Minibinder edits against an Asp23/Gls24 family envelope stress response protein

The target, an Asp23/Gls24 family envelope stress response protein from Eubacteriales: MNELANTKAMDTVKIADEVVATIAGITALEVENIRLNLSGGLLSKKTSAKGVKVESKEDGLYLYMSATVKYGCQIHIVAQTLQQRVRKAVEDMTGLNVSSINVNVTTIVNDDLPVESPAVSDEE

The starting minibinder: SEEEEELEIIASQLFYFAVRMMKKLAKKNGLDFDVDENKPLEERIEYVKERAEYIFTYSEDEESKKEARKIILLAKEALKYLKKLQ

Backbone model:
Amino acid sequence: MNELANTKAMDTVKIADEVVATIAGITALEVENIRLNLSGGLLSKKTSAKGVKVESKEDGLYLYMSATVKYGCQIHIVAQTLQQRVRKAVEDMTGLNVSSINVNVTTIVNDDLPVESPAVSDEE
Amino acid sequence: SEEEEELEIIASQLFYFAVRMMKKLAKKNGLDFDVDENKPLEERIEYVKERAEYIFTYSEDEESKKEARKIILLAKEALKYLKKLQ
Repeated sequence: MNELANTKAMDTVKIADEVVATIAGITALEVENIRLNLSGGLLSKKTSAKGVKVESKEDGLYLYMSATVKYGCQIHIVAQTLQQRVRKAVEDMTGLNVSSINVNVTTIVNDDLPVESPAVSDEE
Repeated sequence: SEEEEELEIIASQLFYFAVRMMKKLAKKNGLDFDVDENKPLEERIEYVKERAEYIFTYSEDEESKKEARKIILLAKEALKYLKKLQ
């Protein structure tokens, strides 16, 4: 029955936009010199997790991200790396097609970007 | 309510993907992994997280540690959605 995990099975089961956004947000932590701007859950409640907006359309997923980049890096290269990693992670995990990933770099900083430790059990 | 149902669905889907990843990771590392489907969802998520933390702590394979980290983060996010129901 494992063959039911293919794309056809996903076509009959809707995956929540927030789940896709979470996968994208976790993946983004792997990319150096860039971090997604956190929505804080305030004005962006619809997009929810980690500053990722997800739109599910008939031709696939459309992802929109707002990001902060470290000063001195090549912004377009870093953004492309983020796009490639997120596309791969989402498509590999969910089987859904990603039609586009848009990255809007809104901020450039001199300081170290935040990182999240997976060994810490409580960060809430 | 309708919002509460959405939060539970999100947590369940995050759990589903965490389990799929954990099954592959456990097989690769020779670790037993069997989720007790009779337990409440929160306890099942904690189990997945605990199993991934074990691999993250003790594996000497960097690829396994990276995968374990992703599973831990998925489980933590699933738990956050469940805590909003409480």

All structures and outcomes here are computer predictions, and none has been confirmed by experiment.

The first mutant is L14V + R69S + L73V. Binder Leu14, in helix 1, rests on target Val19 and Thr22; in helix 3, Leu73 lies against target Ile26 and Arg69 has no stable partner. It comes out far behind in the prediction. The binder shifts, Val14 misses Thr22, and binder Phe17 leaves target Ile15, although Val73 keeps Ile26 and adds Ala119. The shorter valines may fill the interface less well.

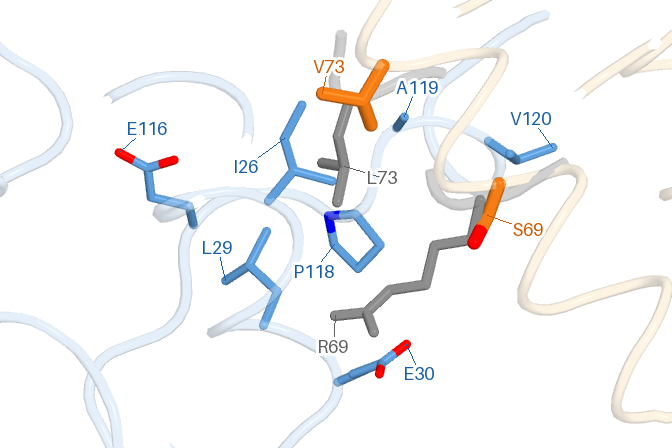
L73V and R69S with target Ile26, Glu116 and Ala119, showing old side chains in gray, new ones in orange and target residues in blue. The close-ups each come from a single predicted structure, whose polar contacts are dashed; the text goes by what most predictions agree on, which may be fewer bonds.

The starting sequence remains the working design for M21I + N38G + E50K. Binder Met21 touches target Met93, while loop residue Asn38 and helix 2 residue Glu50 have no lasting contact. The combination is predicted to be harmless, without a gain, and is not kept. Despite a shift in pose, Ile21 still meets Met93, suggesting that either hydrophobic side chain can serve.

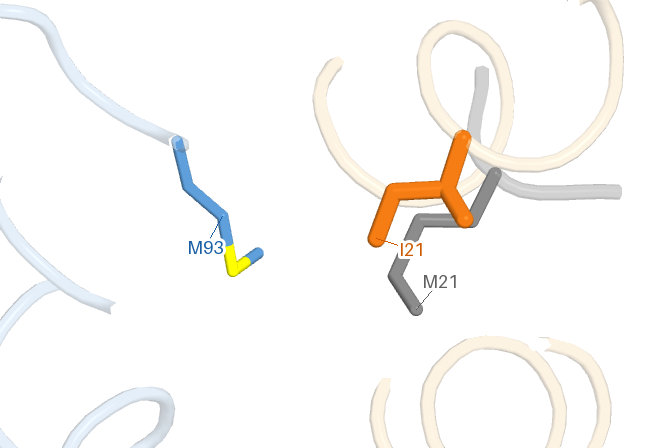
M21I with target Met93.

L73E + L74S + K80R alters helix 3, where both leucines cover target Ile26 and Lys80 makes no regular contact. These edits are predicted to diminish binding sharply. In the altered pose, Glu73 stays on Ile26 and hydrogen bonds to the target's Ala119 backbone, but Ser74 only grazes Ile26, and Arg80 nears the like charge of target Lys50. Polar groups over a hydrophobic patch, along with repulsion, probably outweigh the new bond.

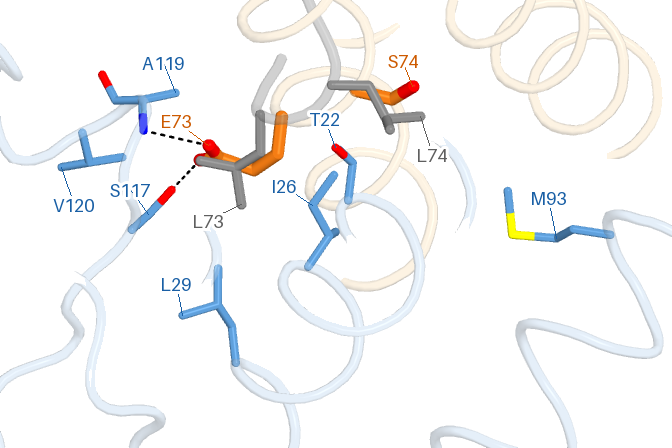
L73E and L74S with target Thr22, Ile26 and Ala119.

In Q13S + R20H + K83R, two hydrogen-bonding residues of helix 1 change. Binder Gln13 bonds to the backbone of target Lys14 and Ala16 while lying against Ile15 and Val19, and Arg20 bonds to the target's Met93 backbone. Lys83 just brushes target Glu124. The mutant is predicted to be very harmful. The binder moves, Ser13 hardly reaches Val19, and His20 and Arg83 have no steady partner. Serine and histidine are probably too short to make the original backbone bonds.

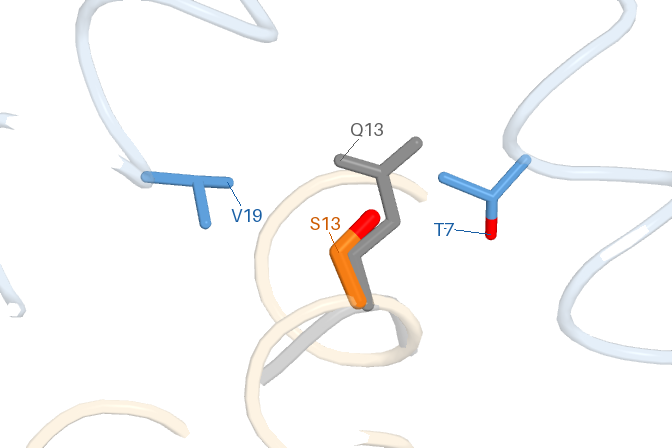
Q13S with target Thr7 and Val19, the old binder laid onto the new pose.

Q13F + F17Q + R20M replaces those same backbone-bonding residues together with binder Phe17, which sits on target Ile15, Val19, Met93 and Thr94. In the prediction it falls far behind the working design. The binder cannot be placed reliably, so no new contacts can be read. Possibly the chemistry is inverted, with nonpolar groups facing backbone and an amide facing a mostly hydrophobic patch.

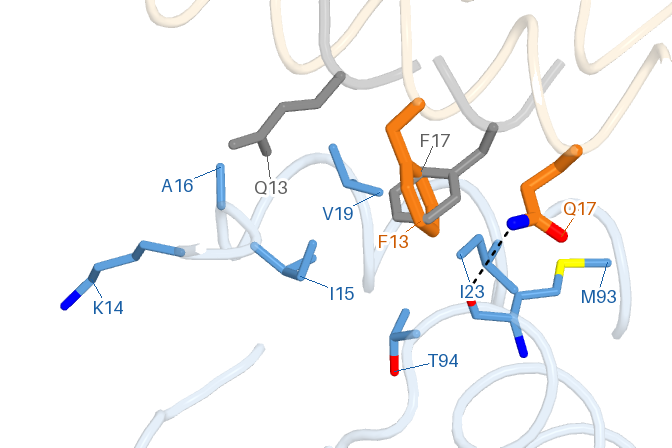
Q13F and F17Q with target Lys14, Ile15, Ala16, Val19 and Met93.

Next is L14M + F17N + K83Y, changing the leucine on target Val19 and Thr22, the phenylalanine on the neighboring patch, and the lysine skimming target Glu124. Binding is predicted to diminish greatly. The pose changes, with Met14 retaining both partners and Tyr83 finding none. Asn17 makes only glancing contact with target Val19, Ile23, Met93 and Thr94, so lost hydrophobic coverage is the likeliest cause.

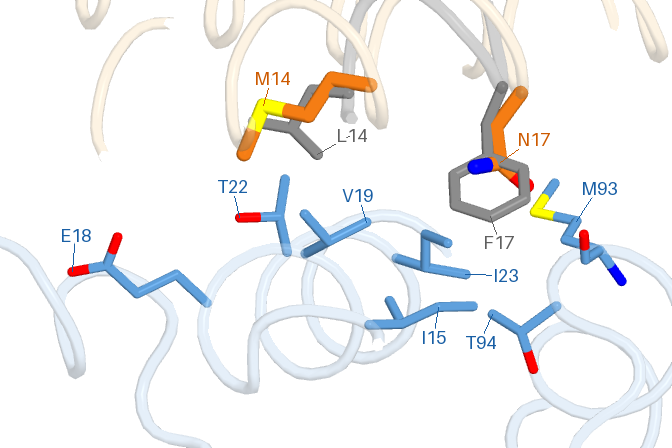
F17N and L14M with target Ile15, Val19, Thr22, Met93 and Thr94.

M21I + F56Y + K65R pairs the edit at the target Met93 contact with edits to binder Phe56 in helix 2 and Lys65 in helix 3, neither of which touches the target consistently. It comes out level in the prediction and is set aside. Ile21 again holds Met93 in a shifted pose. Tyr56 reaches Val120 in the target's C-terminal loop, a contact that appears to add little.

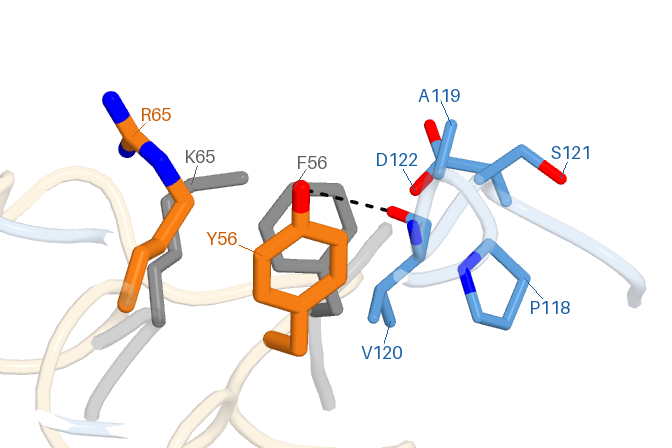
F56Y and K65R with target Ala119, Val120 and Ser121.

F17M + E53Q + K76F changes the binder's ring on target Ile15, Val19, Met93 and Thr94. Binder Glu53 has no fixed partner, and Lys76 lightly touches target Val120 and Glu123. The set is predicted to be harmless but no better, so the working design stands. The binder repositions, with Phe76 on target Ala119 and Leu74 gaining target Met93. Met17 keeps all of phenylalanine's partners, which suggests that a long, flexible hydrophobic chain can replace the ring.

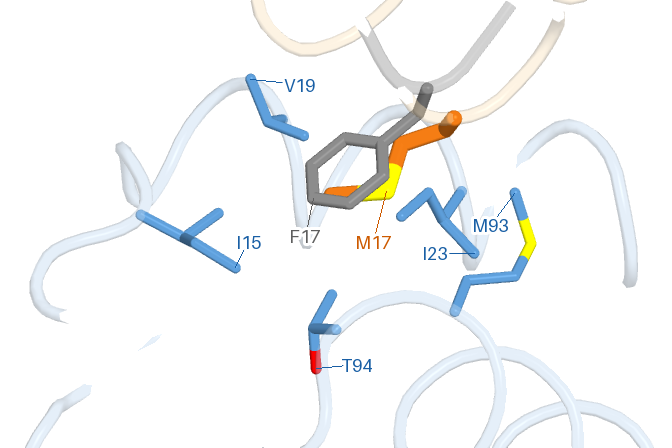
F17M with target Ile15, Val19, Met93 and Thr94.

With F17I + F56V + L73F, the same ring changes alongside the unengaged Phe56 and the Leu73 that covers target Ile26. This mutant comes out behind in the prediction. Ile17 retains only target Met93. Phe73 spans target Thr22 and Ile26, but as the binder moves, its Gln13 loses contact with Val19 and its Leu74 with Ile26. Hydrophobicity alone seems insufficient at position 17, where branched isoleucine lacks methionine's reach.

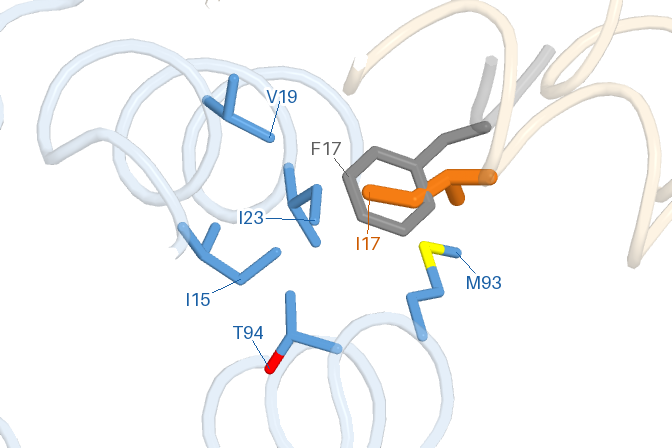
F17I with target Ile15, Val19, Met93 and Thr94.

Q13Y + L74G + K76E involves the glutamine bonded to the target's Lys14 and Ala16 backbone, a leucine on target Ile26, and the lysine grazing target Val120 and Glu123. It is predicted to be severely harmful, and no dependable bound structure emerges. Tyrosine is unlikely to reproduce the amide's bonds, while glycine removes a hydrophobic side chain and may loosen helix 3.

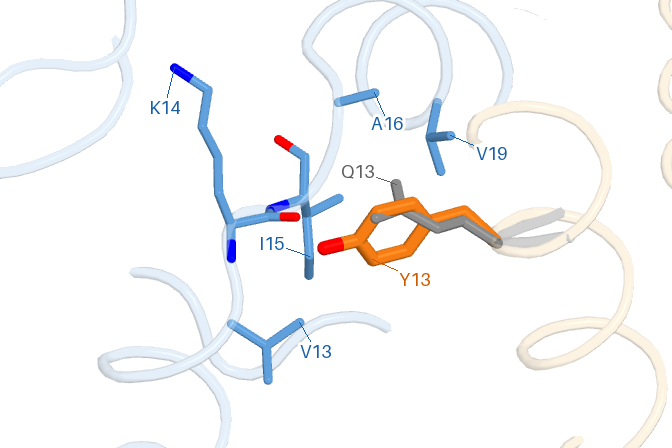
Q13Y with target Lys14, Ile15, Ala16 and Val19, the mutant laid onto the earlier design's pose.

L14F + F17H + L74F edits the leucine on target Val19 and Thr22, the ring covering target Ile15, Val19, Met93 and Thr94, and a leucine on target Ile26. The prediction puts it far behind. Phe14 keeps its partners and Phe74 adds target Ile23 and Met93, yet His17 holds only Met93, and binder Gln13 loses its bond to target Ala16. The larger rings may push the binder out of position, and histidine is probably too polar for this patch.

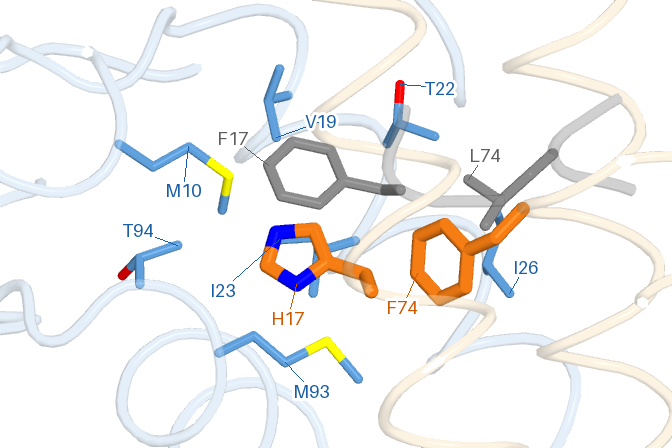
F17H and L74F with target Val19, Ile23, Ile26 and Met93.

In I10M + F56V + I72L, only binder Ile10 starts with steady contacts, resting on target Glu18 and Val19 from helix 1. The edits are predicted to diminish binding. Met10 keeps both partners, and Val56 and Leu72 gain none. Binder Lys66 now touches target Glu30 but also approaches the like-charged target Arg85. These contacts do not clearly explain the loss.

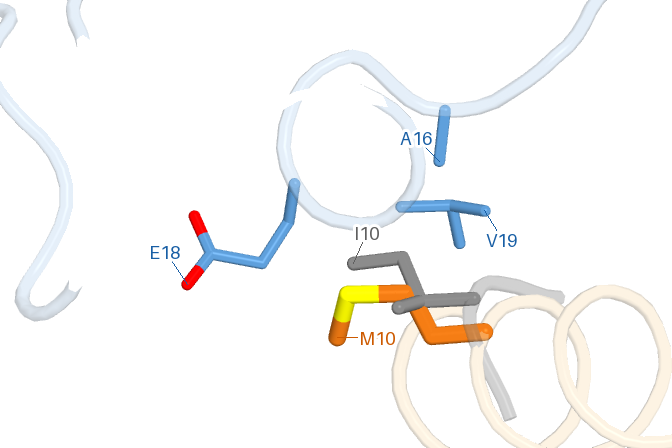
I10M with target Ala16, Glu18 and Val19.

E6R + E50K + K65R changes a residue in each binder helix, none with a stable target contact. It is predicted to boost binding and becomes the working design. Arg6 forms a salt bridge with target Glu18, while binder Ile10 leaves target Val19. Lys50 and Arg65 stay unengaged, and each has already appeared in a neutral mutant. Reversing the charge near Glu18 is therefore the probable source of the gain, though that edit is not tested alone.

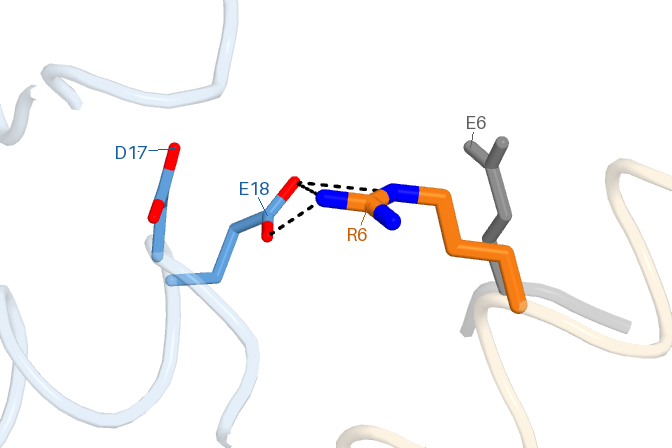
E6R with target Asp17 and Glu18.

On this background comes I10V + Q13N + L73K. Binder Ile10 now rests on target Glu18, Gln13 still bonds to the target backbone, and Leu73 touches target Ile26 and Val120. A steep drop in binding is predicted. The binder shifts, Val10 moves to target Val19, and Lys73 trades its partners for target Leu29. Asn13 touches Val19 but makes neither backbone bond, suggesting that the amide needs glutamine's extra length.

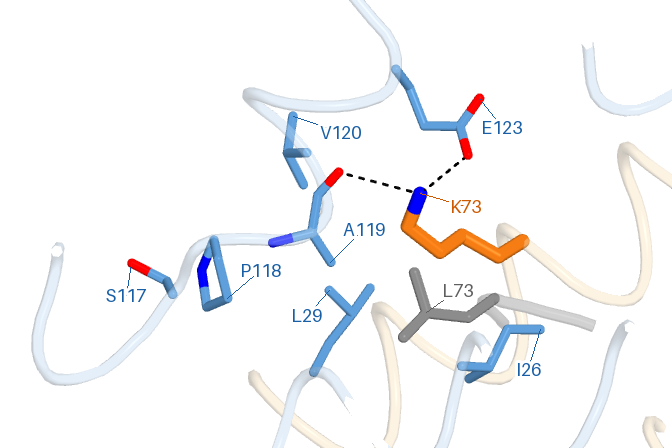
L73K with target Ile26, Leu29 and Val120.

E4N + E77A + K84M includes one interface residue, binder Glu77 in helix 3, which lies against target Thr22 and forms a salt bridge with target Lys50. Glu4 and Lys84 have no regular partners. The mutant comes out ahead in the prediction and is carried forward as the working design. The salt bridge is gone, Ala77 scarcely touches Thr22, and Asn4 and Met84 add no contacts. A small, helix-favoring alanine may let the helix settle more easily, but the contacts leave the gain unexplained and any of the edits could contribute.

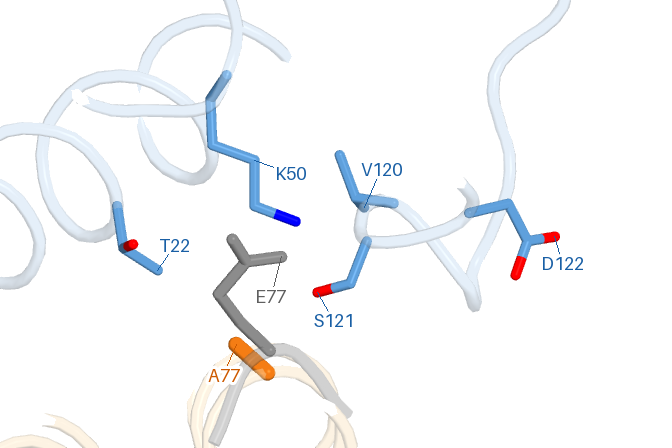
E77A with target Thr22 and Lys50.

R20M + L73A + A77L changes the arginine bonded to the target's Met93 backbone, the leucine on target Ile26 and Val120, and the new alanine near target Thr22. It is predicted to be strongly harmful. Met20 only skims Met93, Ala73 keeps Ile26 but loses Val120, and Leu77 settles on Thr22. That added contact seemingly cannot offset a lost hydrogen bond and thinner hydrophobic cover.

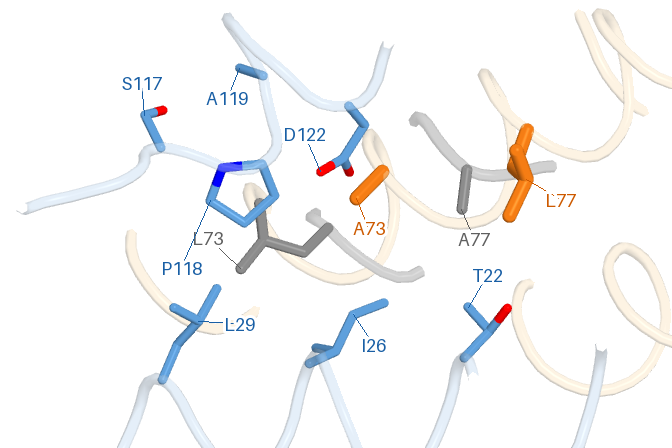
L73A and A77L with target Thr22, Ile26 and Leu29.

L73F + L74Q + A77V alters both binder leucines over target Ile26 and the alanine beside target Thr22. It comes out far behind in the prediction, with no trustworthy placement on the target. Extra bulk at positions 73 and 77, or a polar amide at 74, could each disturb the fit of helix 3.

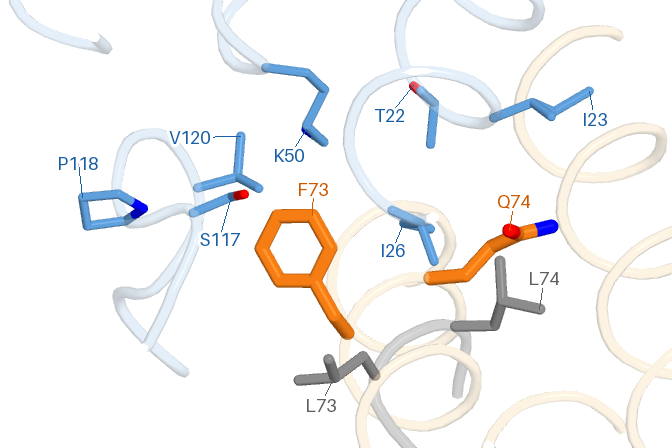
L73F and L74Q with target Thr22, Ile23 and Ile26.

The best design overall carries E4N + E6R + E50K + K65R + E77A + K84M and comes out far ahead of the start, with a confidently predicted interface: SEENERLEIIASQLFYFAVRMMKKLAKKNGLDFDVDENKPLEERIEYVKKRAEYIFTYSEDEESRKEARKIILLAKAALKYLKMLQ

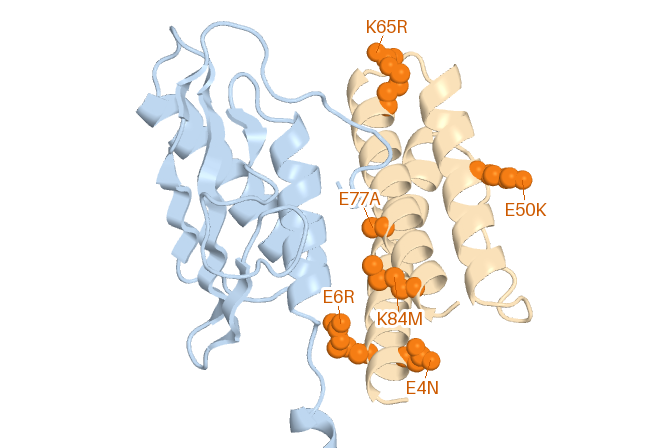
The final complex, with the target in pale blue, the binder in pale orange and side chains that differ from the start as orange spheres.

The predictions favor a hydrophobic center on binder helices 1 and 3, although every edit was tested in combination. Position 17 needs a nonpolar side chain with enough reach to cover target Ile15, Val19, Met93 and Thr94, such as phenylalanine or methionine. Leucine is preferred at 14, against target Val19 and Thr22, and at 73 and 74, over target Ile26. Isoleucine suits position 10, and methionine or isoleucine suits 21, against target Met93.

Around this center, the predictions favor long polar side chains. Binder Gln13 and Arg20 reach the target backbone, while binder Arg6, Arg69 and Lys70 pair with target Glu18, Glu116 and Glu30, respectively. Position 77 does well with alanine, even without the salt bridge to target Lys50. The changes to avoid are shorter or nonpolar side chains at 13 and 20, polar ones at 17, 73 and 74, and shrinking or enlarging the interface leucines. New contacts with the target's C-terminal loop are not predicted to make up for such losses.